# Minibinder variants against an Oxalobacteraceae tetratricopeptide repeat protein

Target sequence: MSRQFTLHLFAAVACALTLSACSTAPAVKSAPPPPSLDELMAKATQAASSGNNEAAMGLWKQAAVEFPADKNPWVRMAQTRYEAGQYGDAIINAQEVLVRDPADKLANSVIAISGLRLSTRALADLSRQNNLSGPLRTESQDLAKLLRESLGETVLVPAPAAAQVRDKPPVRSQRKGQSKTADSSANPFDGLK

Starting binder sequence: NNSSGSQLDARTVVAEQTEIAEGLADIYKNSGDDDARKIARYMLAAMLEDIDVLIKEVEKSAQ

Structure prediction before any mutation:
Amino acid sequence: MSRQFTLHLFAAVACALTLSACSTAPAVKSAPPPPSLDELMAKATQAASSGNNEAAMGLWKQAAVEFPADKNPWVRMAQTRYEAGQYGDAIINAQEVLVRDPADKLANSVIAISGLRLSTRALADLSRQNNLSGPLRTESQDLAKLLRESLGETVLVPAPAAAQVRDKPPVRSQRKGQSKTADSSANPFDGLK
Amino acid sequence: NNSSGSQLDARTVVAEQTEIAEGLADIYKNSGDDDARKIARYMLAAMLEDIDVLIKEVEKSAQ
């Protein structure tokens, strides 16, 4: 009798252990775990590096949906939109960065620079639509002069822009120390945090 | 101007950009923050690039 009961108890325990192993395996019927953020971001970076911005954008959008509190998908989308000259979309994506991190310097820089580029595009359109000339040309030339002087394109002799160019690219030669990071200097967002 | 805001808006935009450029030049020259100077310089360069295009378009339209 006790042997019979003991064998039934061991059989029940063995079935329980088997069911426990099956339980661990059958848990796969739950919804599959979401892809990791690192996996999505790495795939997106690989697609962007291959020049496939459409695939990269799709993966960043998926990462933004799956990890809604993370700013990094929005950072990448804002940068990619900016580099593509899609400044309106770049601003939209950078604003989503600020929702998640209000102190993000890159997002504010994207918004500021993209806004300036959109402003001048709209100005060019207004000029064509209204055949603007004279005062607008003069004011634009004055602004260009201010910008050149501020960038250190100092003209020793006030001369036409063509004369400045003939001498050499003074902006390029102005700052040898700047060329140390020249390959990164075209990206305004490099080193911002 | 005949279209309220179209010609005034364009000159107003250039005036606003000039004020922004003056502020950015001050940051570029005087800020002790390397990141602020880097961004200010890039913004000034971007403005110049786009304004030069505008000048060419305005000169072309004047023909």
């Amino acid at each position: 009798m006790s042997r019979q009961f003991t064998l039934h108890l061991f059989a029940a325990v063995a079935c329980a252990l088997t069911l426990s192993a099956c339980s661990t395996a059958p848990a796969v019927k739950s919804a599959p775990p979401p892809p990791s953020l690192d996996e999505l971001m790495a795939k997106a970076t690989q697609a962007a590096s291959s020049g496939n911005n459409e695939a990269a954008m799709g993966l960043w959008k998926q990462a933004a949906v799956e990890f809604p509190a993370d700013k990094n998908p929005w950072v990448r989308m804002a940068q990619t939109r900016y580099e593509a000259g899609q400044y309106g979309d770049a601003i939209i994506n950078a604003q989503e960065v600020l929702v998640r991190d209000p102190a993000d310097k890159l997002a504010n820089s994207v918004i500021a620079i993209s806004g300036l580029r959109l402003s001048t595009r709209a100005l060019a359109d207004l000029s064509r639509q209204n055949n603007l000339s004279g005062p607008l040309r003069t004011e634009s030339q004055d602004l260009a002069k201010l910008l050149r002087e501020s960038l250190g394109e100092t003209v020793l002799v006030p001369a036409p822009a063509a004369a400045q160019v003939r001498d050499k690219p003074p902006v390029r030669s102005q700052r040898k120390g700047q060329s140390k990071t020249a390959d990164s200097s075209a990206n305004p967002f490099d080193g911002l945090k | 101007n005949n279209s309220s805001g179209s010609q005034l808006d364009a000159r107003t935009v250039v005036a606003e950009q000039t004020e922004i450029a003056e502020g950015l030049a001050d940051i570029y020259k005087n800020s002790g923050d390397d990141d602020a100077r880097k961004i200010a310089r890039y913004m000034l360069a971007a403005m110049l690039e786009d304004i030069d295009v505008l000048i060419k378009e305005v000169e072309k339209s004047a023909q």

Every structure and binding outcome here comes from prediction, and nothing has been measured.

## I51V

Binder Ile51, in helix 2, rests against target Ser140, Leu143 and Ala144. Shortening it to valine leaves predicted affinity about the same. Val51 keeps those neighbors and adds target Leu147, so a smaller branched hydrophobe appears sufficient. The starting sequence remains the working design.

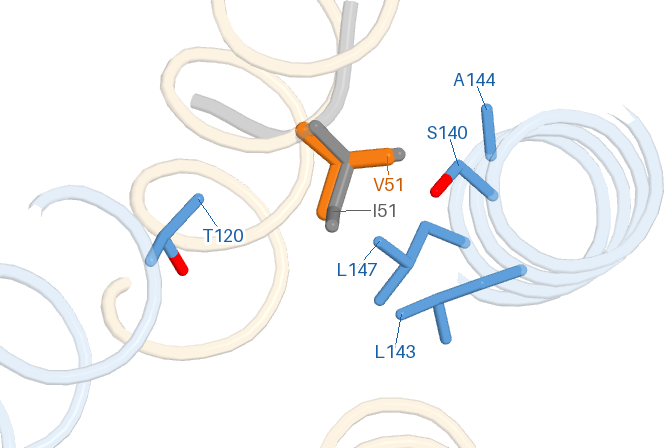
I51V near target Ser140, Leu143, Ala144 and Leu147, with the old side chain gray, the new one orange and target residues blue. Dashes in these pictures mark polar contacts in a single prediction; a bond that most other predictions lack is treated as absent in the text.

## D50Q + I51E

In binder helix 2, Asp50 forms a salt bridge with target Arg117 and touches Thr120, while Ile51 meets target Ser140, Leu143 and Ala144. This pair of changes is computed to be unfavorable. Gln50 hydrogen-bonds to Thr120 but loses Arg117, and Glu51 retains only Leu143. Either the missing charge pair or a carboxylate beside a leucine could be responsible.

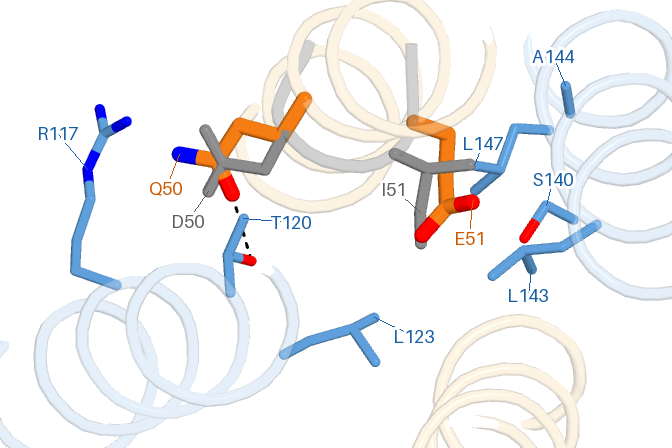
D50Q + I51E with target Arg117, Thr120, Ser140, Leu143 and Ala144.

## I55H

Binder Ile55, farther along helix 2, lies against target Ser140 and Gln141. With histidine here, the variant comes out level in the prediction and is not kept. His55 hydrogen-bonds to Ser140 and still touches Gln141, suggesting that these polar neighbors accept either a polar or a nonpolar partner.

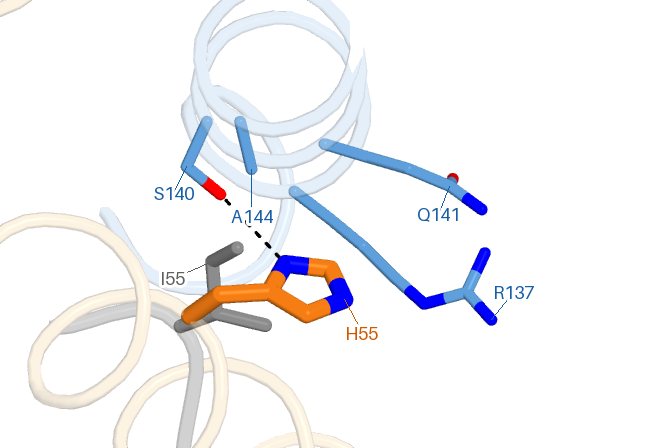
I55H beside target Arg137, Ser140 and Gln141.

## V13D + L48E

Binder Val13 in helix 1 touches target Leu123, and binder Leu48 in helix 2 sits among target Ala144, Leu147, Arg148 and Leu151. Making both acidic has little effect on predicted binding, and the working design stands.

Asp13 keeps Leu123 and hydrogen-bonds to target Ser119, while Glu48 gives up Ala144 and forms a salt bridge with Arg148. The new polar interactions may offset the loss of nonpolar contact.

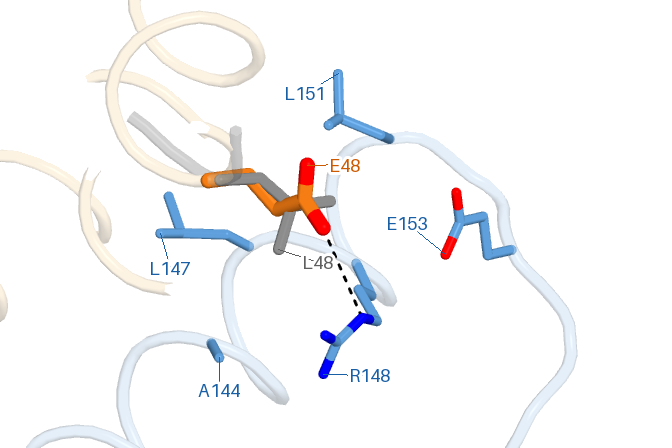
L48E among target Ala144, Leu147, Arg148 and Leu151.

## A46Y + D50L

Binder Ala46 only grazes target Ile113 and Arg117. One turn along helix 2, Asp50 pairs with that arginine and touches target Thr120. Predicted affinity decreases when they become tyrosine and leucine. Tyr46 lies against Arg117 and hydrogen-bonds to it, while Leu50 holds only Thr120. The hydrogen bond may be a poor substitute for the salt bridge, though the ring's bulk could also contribute.

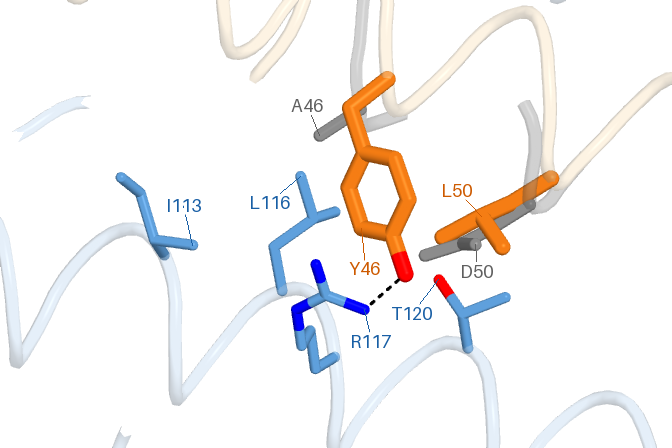
A46Y + D50L with target Ile113, Leu116, Arg117 and Thr120.

## L44Y

Binder Leu44, in helix 2, nestles against target Leu147, Ser150 and Leu151. Tyrosine at this position is disfavored by the calculation. The variant cannot be placed reliably on the target, so there are no new contacts to interpret. A large, rigid ring may fit this leucine-rich patch less well than an aliphatic side chain.

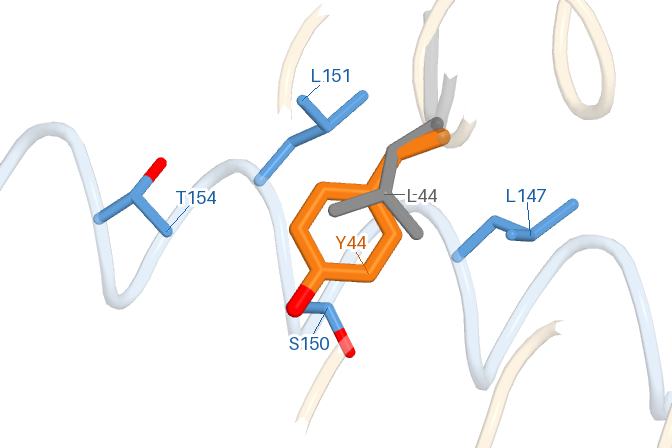
L44Y near target Leu147, Ser150 and Leu151.

## L44F + I55L

This variant alters two sites on binder helix 2: Leu44, facing target Leu147, Ser150 and Leu151, and Ile55, facing target Ser140 and Gln141. It comes out behind in the prediction.

Both new residues keep the old partners, and Leu55 adds target Arg137, so the local contacts do not explain the result. An awkward aromatic fit at position 44 would agree with L44Y, but the effect of I55L is not separated.

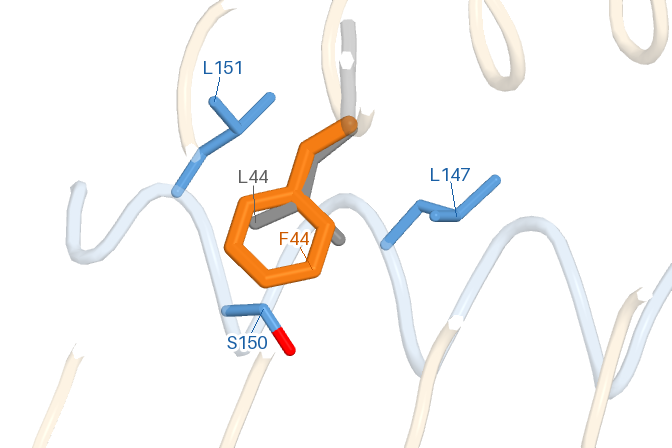
L44F against target Leu147, Ser150 and Leu151.

## V13S + V14K

Binder Val13 and Val14, in helix 1, both touch target Leu123, and Val14 also reaches target Leu136 and Glu139. Replacing them with serine and lysine is predicted to weaken binding greatly. No dependable bound arrangement emerges. Because position 13 accepts aspartate in V13D + L48E, suspicion falls on a long, charged Lys14 among the target's leucines, although neither change is tested alone.

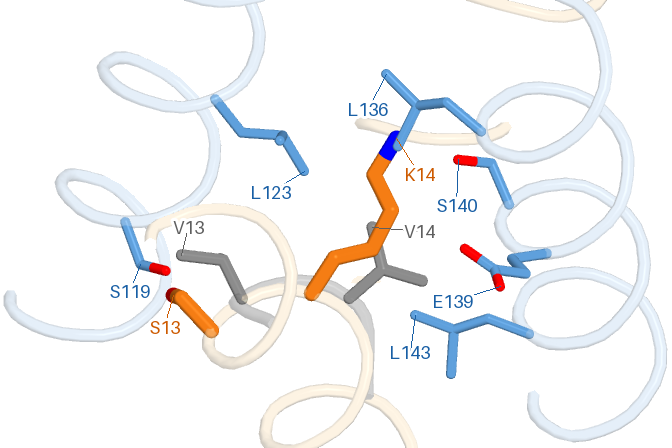
V13S + V14K laid onto the working design's pose, near target Leu123, Leu136 and Glu139.

## S6N

Binder Ser6, near the start of helix 1, has no consistent partner on the target. Changing it to asparagine is computed to be roughly neutral, and serine stays. Asn6 also makes no lasting contact, which probably explains why exchanging these small polar residues matters little.

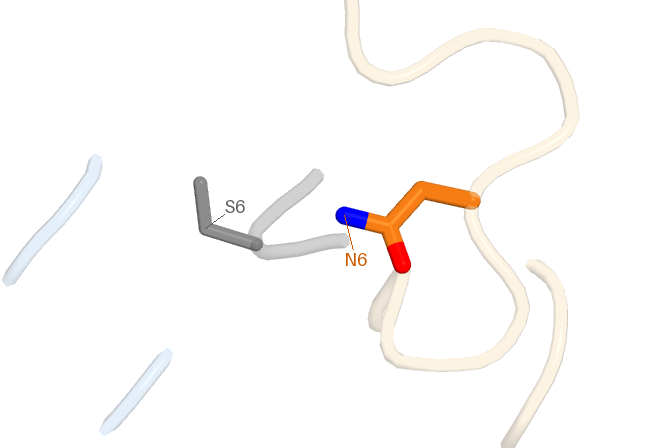
S6N, with the old binder laid onto the new pose and no target residue close enough to draw.

## A45L + L48V

In binder helix 2, Ala45 touches target Leu151, while Leu48 meets target Ala144, Leu147, Arg148 and Leu151. Predicted affinity holds about steady with this pair, which is not adopted. Leu45 still reaches only Leu151, and Val48 retains Leu147 and Arg148. These positions may tolerate a range of sizes, or growth at one may compensate for shrinkage at the other.

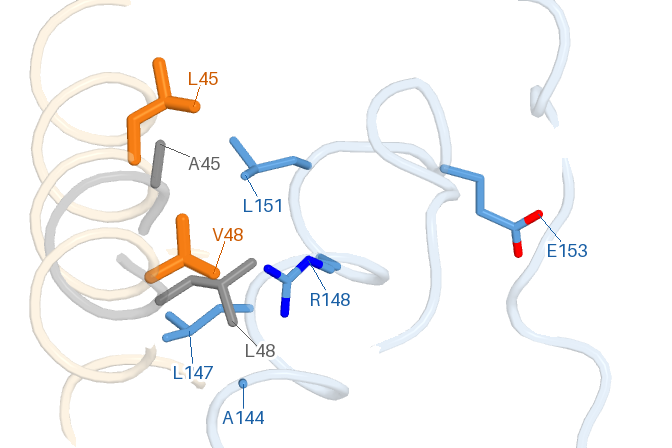
A45L + L48V with target Ala144, Leu147, Arg148 and Leu151.

## Q17S + R41Q

Binder Gln17 in helix 1 hydrogen-bonds to target Ser119 and Thr120, whereas binder Arg41 in helix 2 just brushes target Leu151 and Gln178. Together the changes are predicted to weaken binding. Ser17 loses those hydrogen bonds and only skims target Leu143, and Gln41 stays marginal at Leu151. Serine's short reach is the likelier cause, though R41Q cannot be excluded.

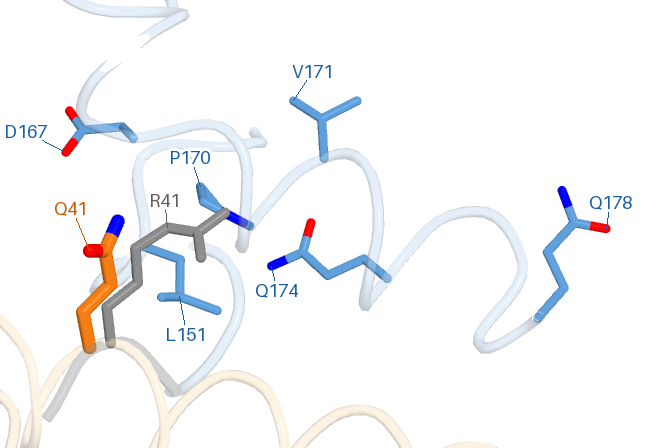
R41Q near target Leu151, Gln174 and Gln178.

## A46V

Binder Ala46, in helix 2, has only glancing contact with target Ile113 and Arg117. With valine in its place, predicted affinity increases. Val46 settles against both residues, and its extra methyl groups probably fill a small gap beside the arginine while leaving the salt bridge from binder Asp50 intact. A46V enters the working design.

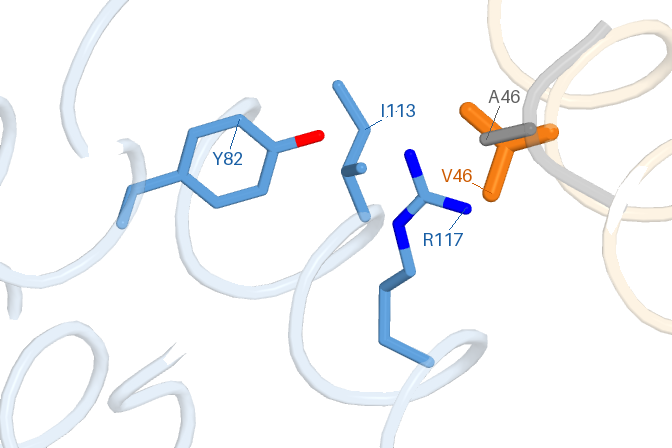
A46V beside target Tyr82, Ile113 and Arg117.

## E22K

Binder Glu22, in helix 1, lies at the fringe of the interface near target Leu146. Reversing its charge makes no clear difference to predicted binding, so the working design keeps glutamate. Lys22 is just as loosely engaged with Leu146, and neither charge appears to find a partner on the target.

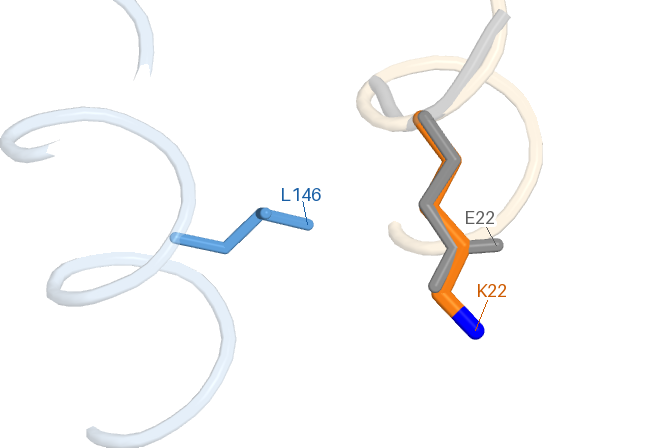
E22K next to target Leu146.

## A10V + D50V

In the working design, Ala10 of helix 1 touches target Leu136, and Asp50 of helix 2 engages target Arg117 and Thr120. Valine at both sites is disfavored by the calculation.

Val10 adds target Leu123 and Leu126, but Val50 loses Arg117, and binder Gln17 loses its hydrogen bond to Thr120. Glutamine, leucine and valine at position 50 all remove the salt bridge and all accompany a poorer prediction. That points to the aspartate's charge, although each comes with a second change.

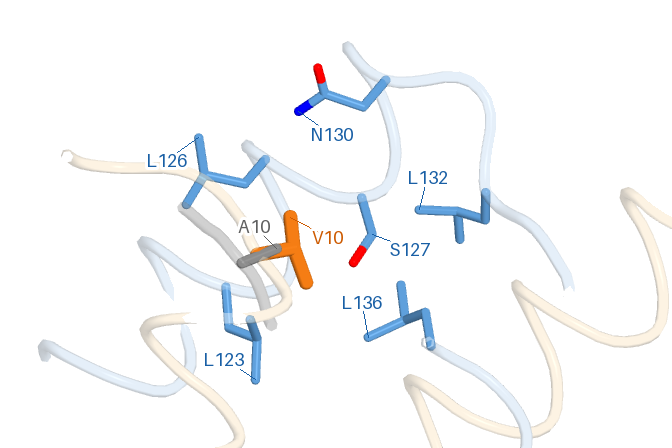
A10V among target Leu123, Leu126 and Leu136.

## I39M

Binder Ile39, early in helix 2, touches Leu192 near the target's C-terminus in the working design. The methionine variant comes out ahead in the prediction. Met39 lies instead against target Ser109 and Ile113, and binder Met43 also picks up Ile113. The flexible, unbranched chain may reach this helical surface more easily. I39M is carried forward with A46V.

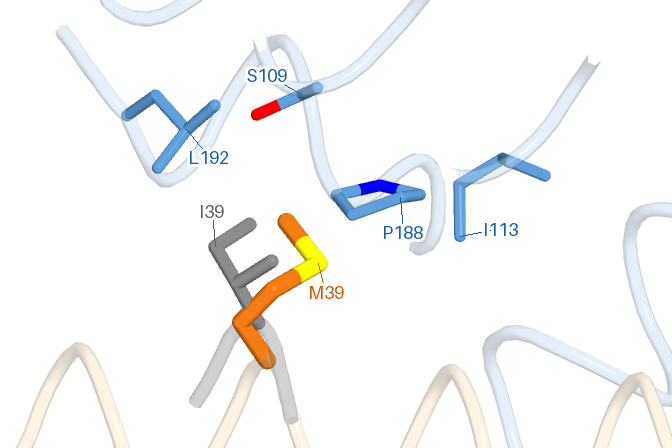
I39M with target Ser109, Ile113, Pro188 and Leu192.

## D9I + D52L

Binder Asp9 in helix 1 scarcely reaches target Leu126, while binder Asp52 in helix 2 forms a salt bridge with target Arg148. Making both hydrophobic is computed to be favorable, and the pair joins the working design.

Their own contacts do not explain why: Ile9 has no stable partner, and Leu52 only grazes target Ala144 and Arg148. Elsewhere, binder Ser6 gains target Leu126 and Leu132, and binder Arg11 gains target Leu136. Aspartate is a poor helix former, so its removal may steady the helices, but neither change can be credited alone.

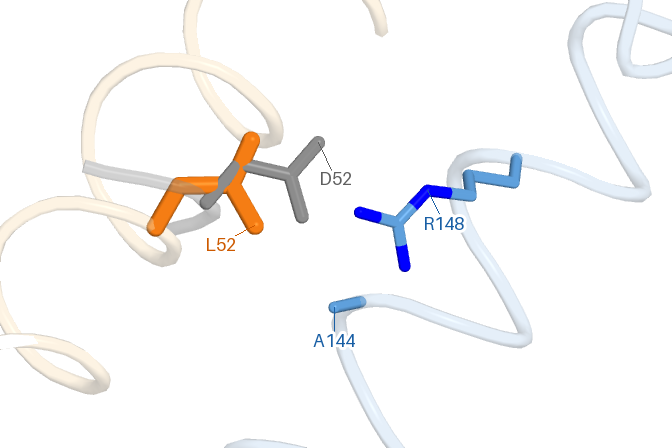
D52L near target Ala144 and Arg148.

## D9I + I39M + A46V + D52L

The best design overall combines these changes. It comes out far ahead of the start in the prediction, and its interface is modelled with confidence.

Final binder sequence: NNSSGSQLIARTVVAEQTEIAEGLADIYKNSGDDDARKMARYMLAVMLEDILVLIKEVEKSAQ

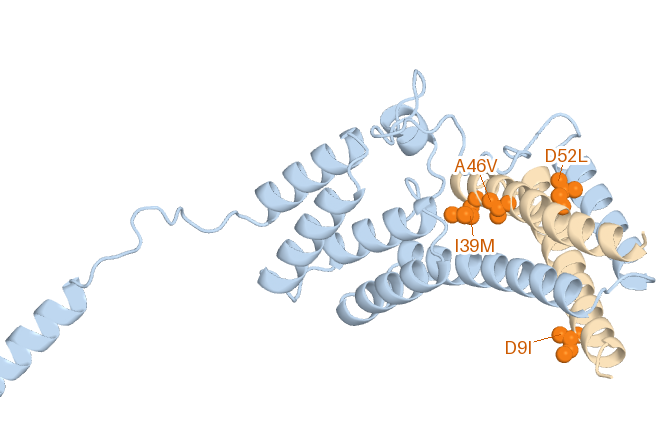
The whole final complex, with the target pale blue, the binder pale orange and the side chains of D9I + I39M + A46V + D52L as orange spheres.

## What the target wants from a binder

The predictions favor a largely aliphatic face on binder helix 2. Leu44, Met47, Leu48 and Ile51 cover the target surface around Leu143, Ala144, Leu147 and Leu151, while binder Tyr42 and Met43 meet target Ile113. Valine is preferred to alanine at binder position 46, beside target Arg117. Methionine is preferred to isoleucine at 39, although its partner shifts to target Pro188 in the final model, so its exact placement is uncertain.

Among polar contacts, the calculation appears to favor binder Asp50 paired with target Arg117, and binder Gln17, which is long enough to hydrogen-bond to target Thr120. Salt bridges are not equally valuable, since the one from binder position 52 to target Arg148 is absent from the best design. Binder positions 6, 13, 22, 45, 48 and 55 each accept at least one alternative with little predicted effect, and position 51 accepts valine.

The predictions argue against aromatic rings at binder position 44 and against removing the charge at 50. On the less direct evidence of one paired variant each, they also favor keeping a compact hydrophobe at 14, avoiding a short side chain at 17 and keeping an acid out of 51.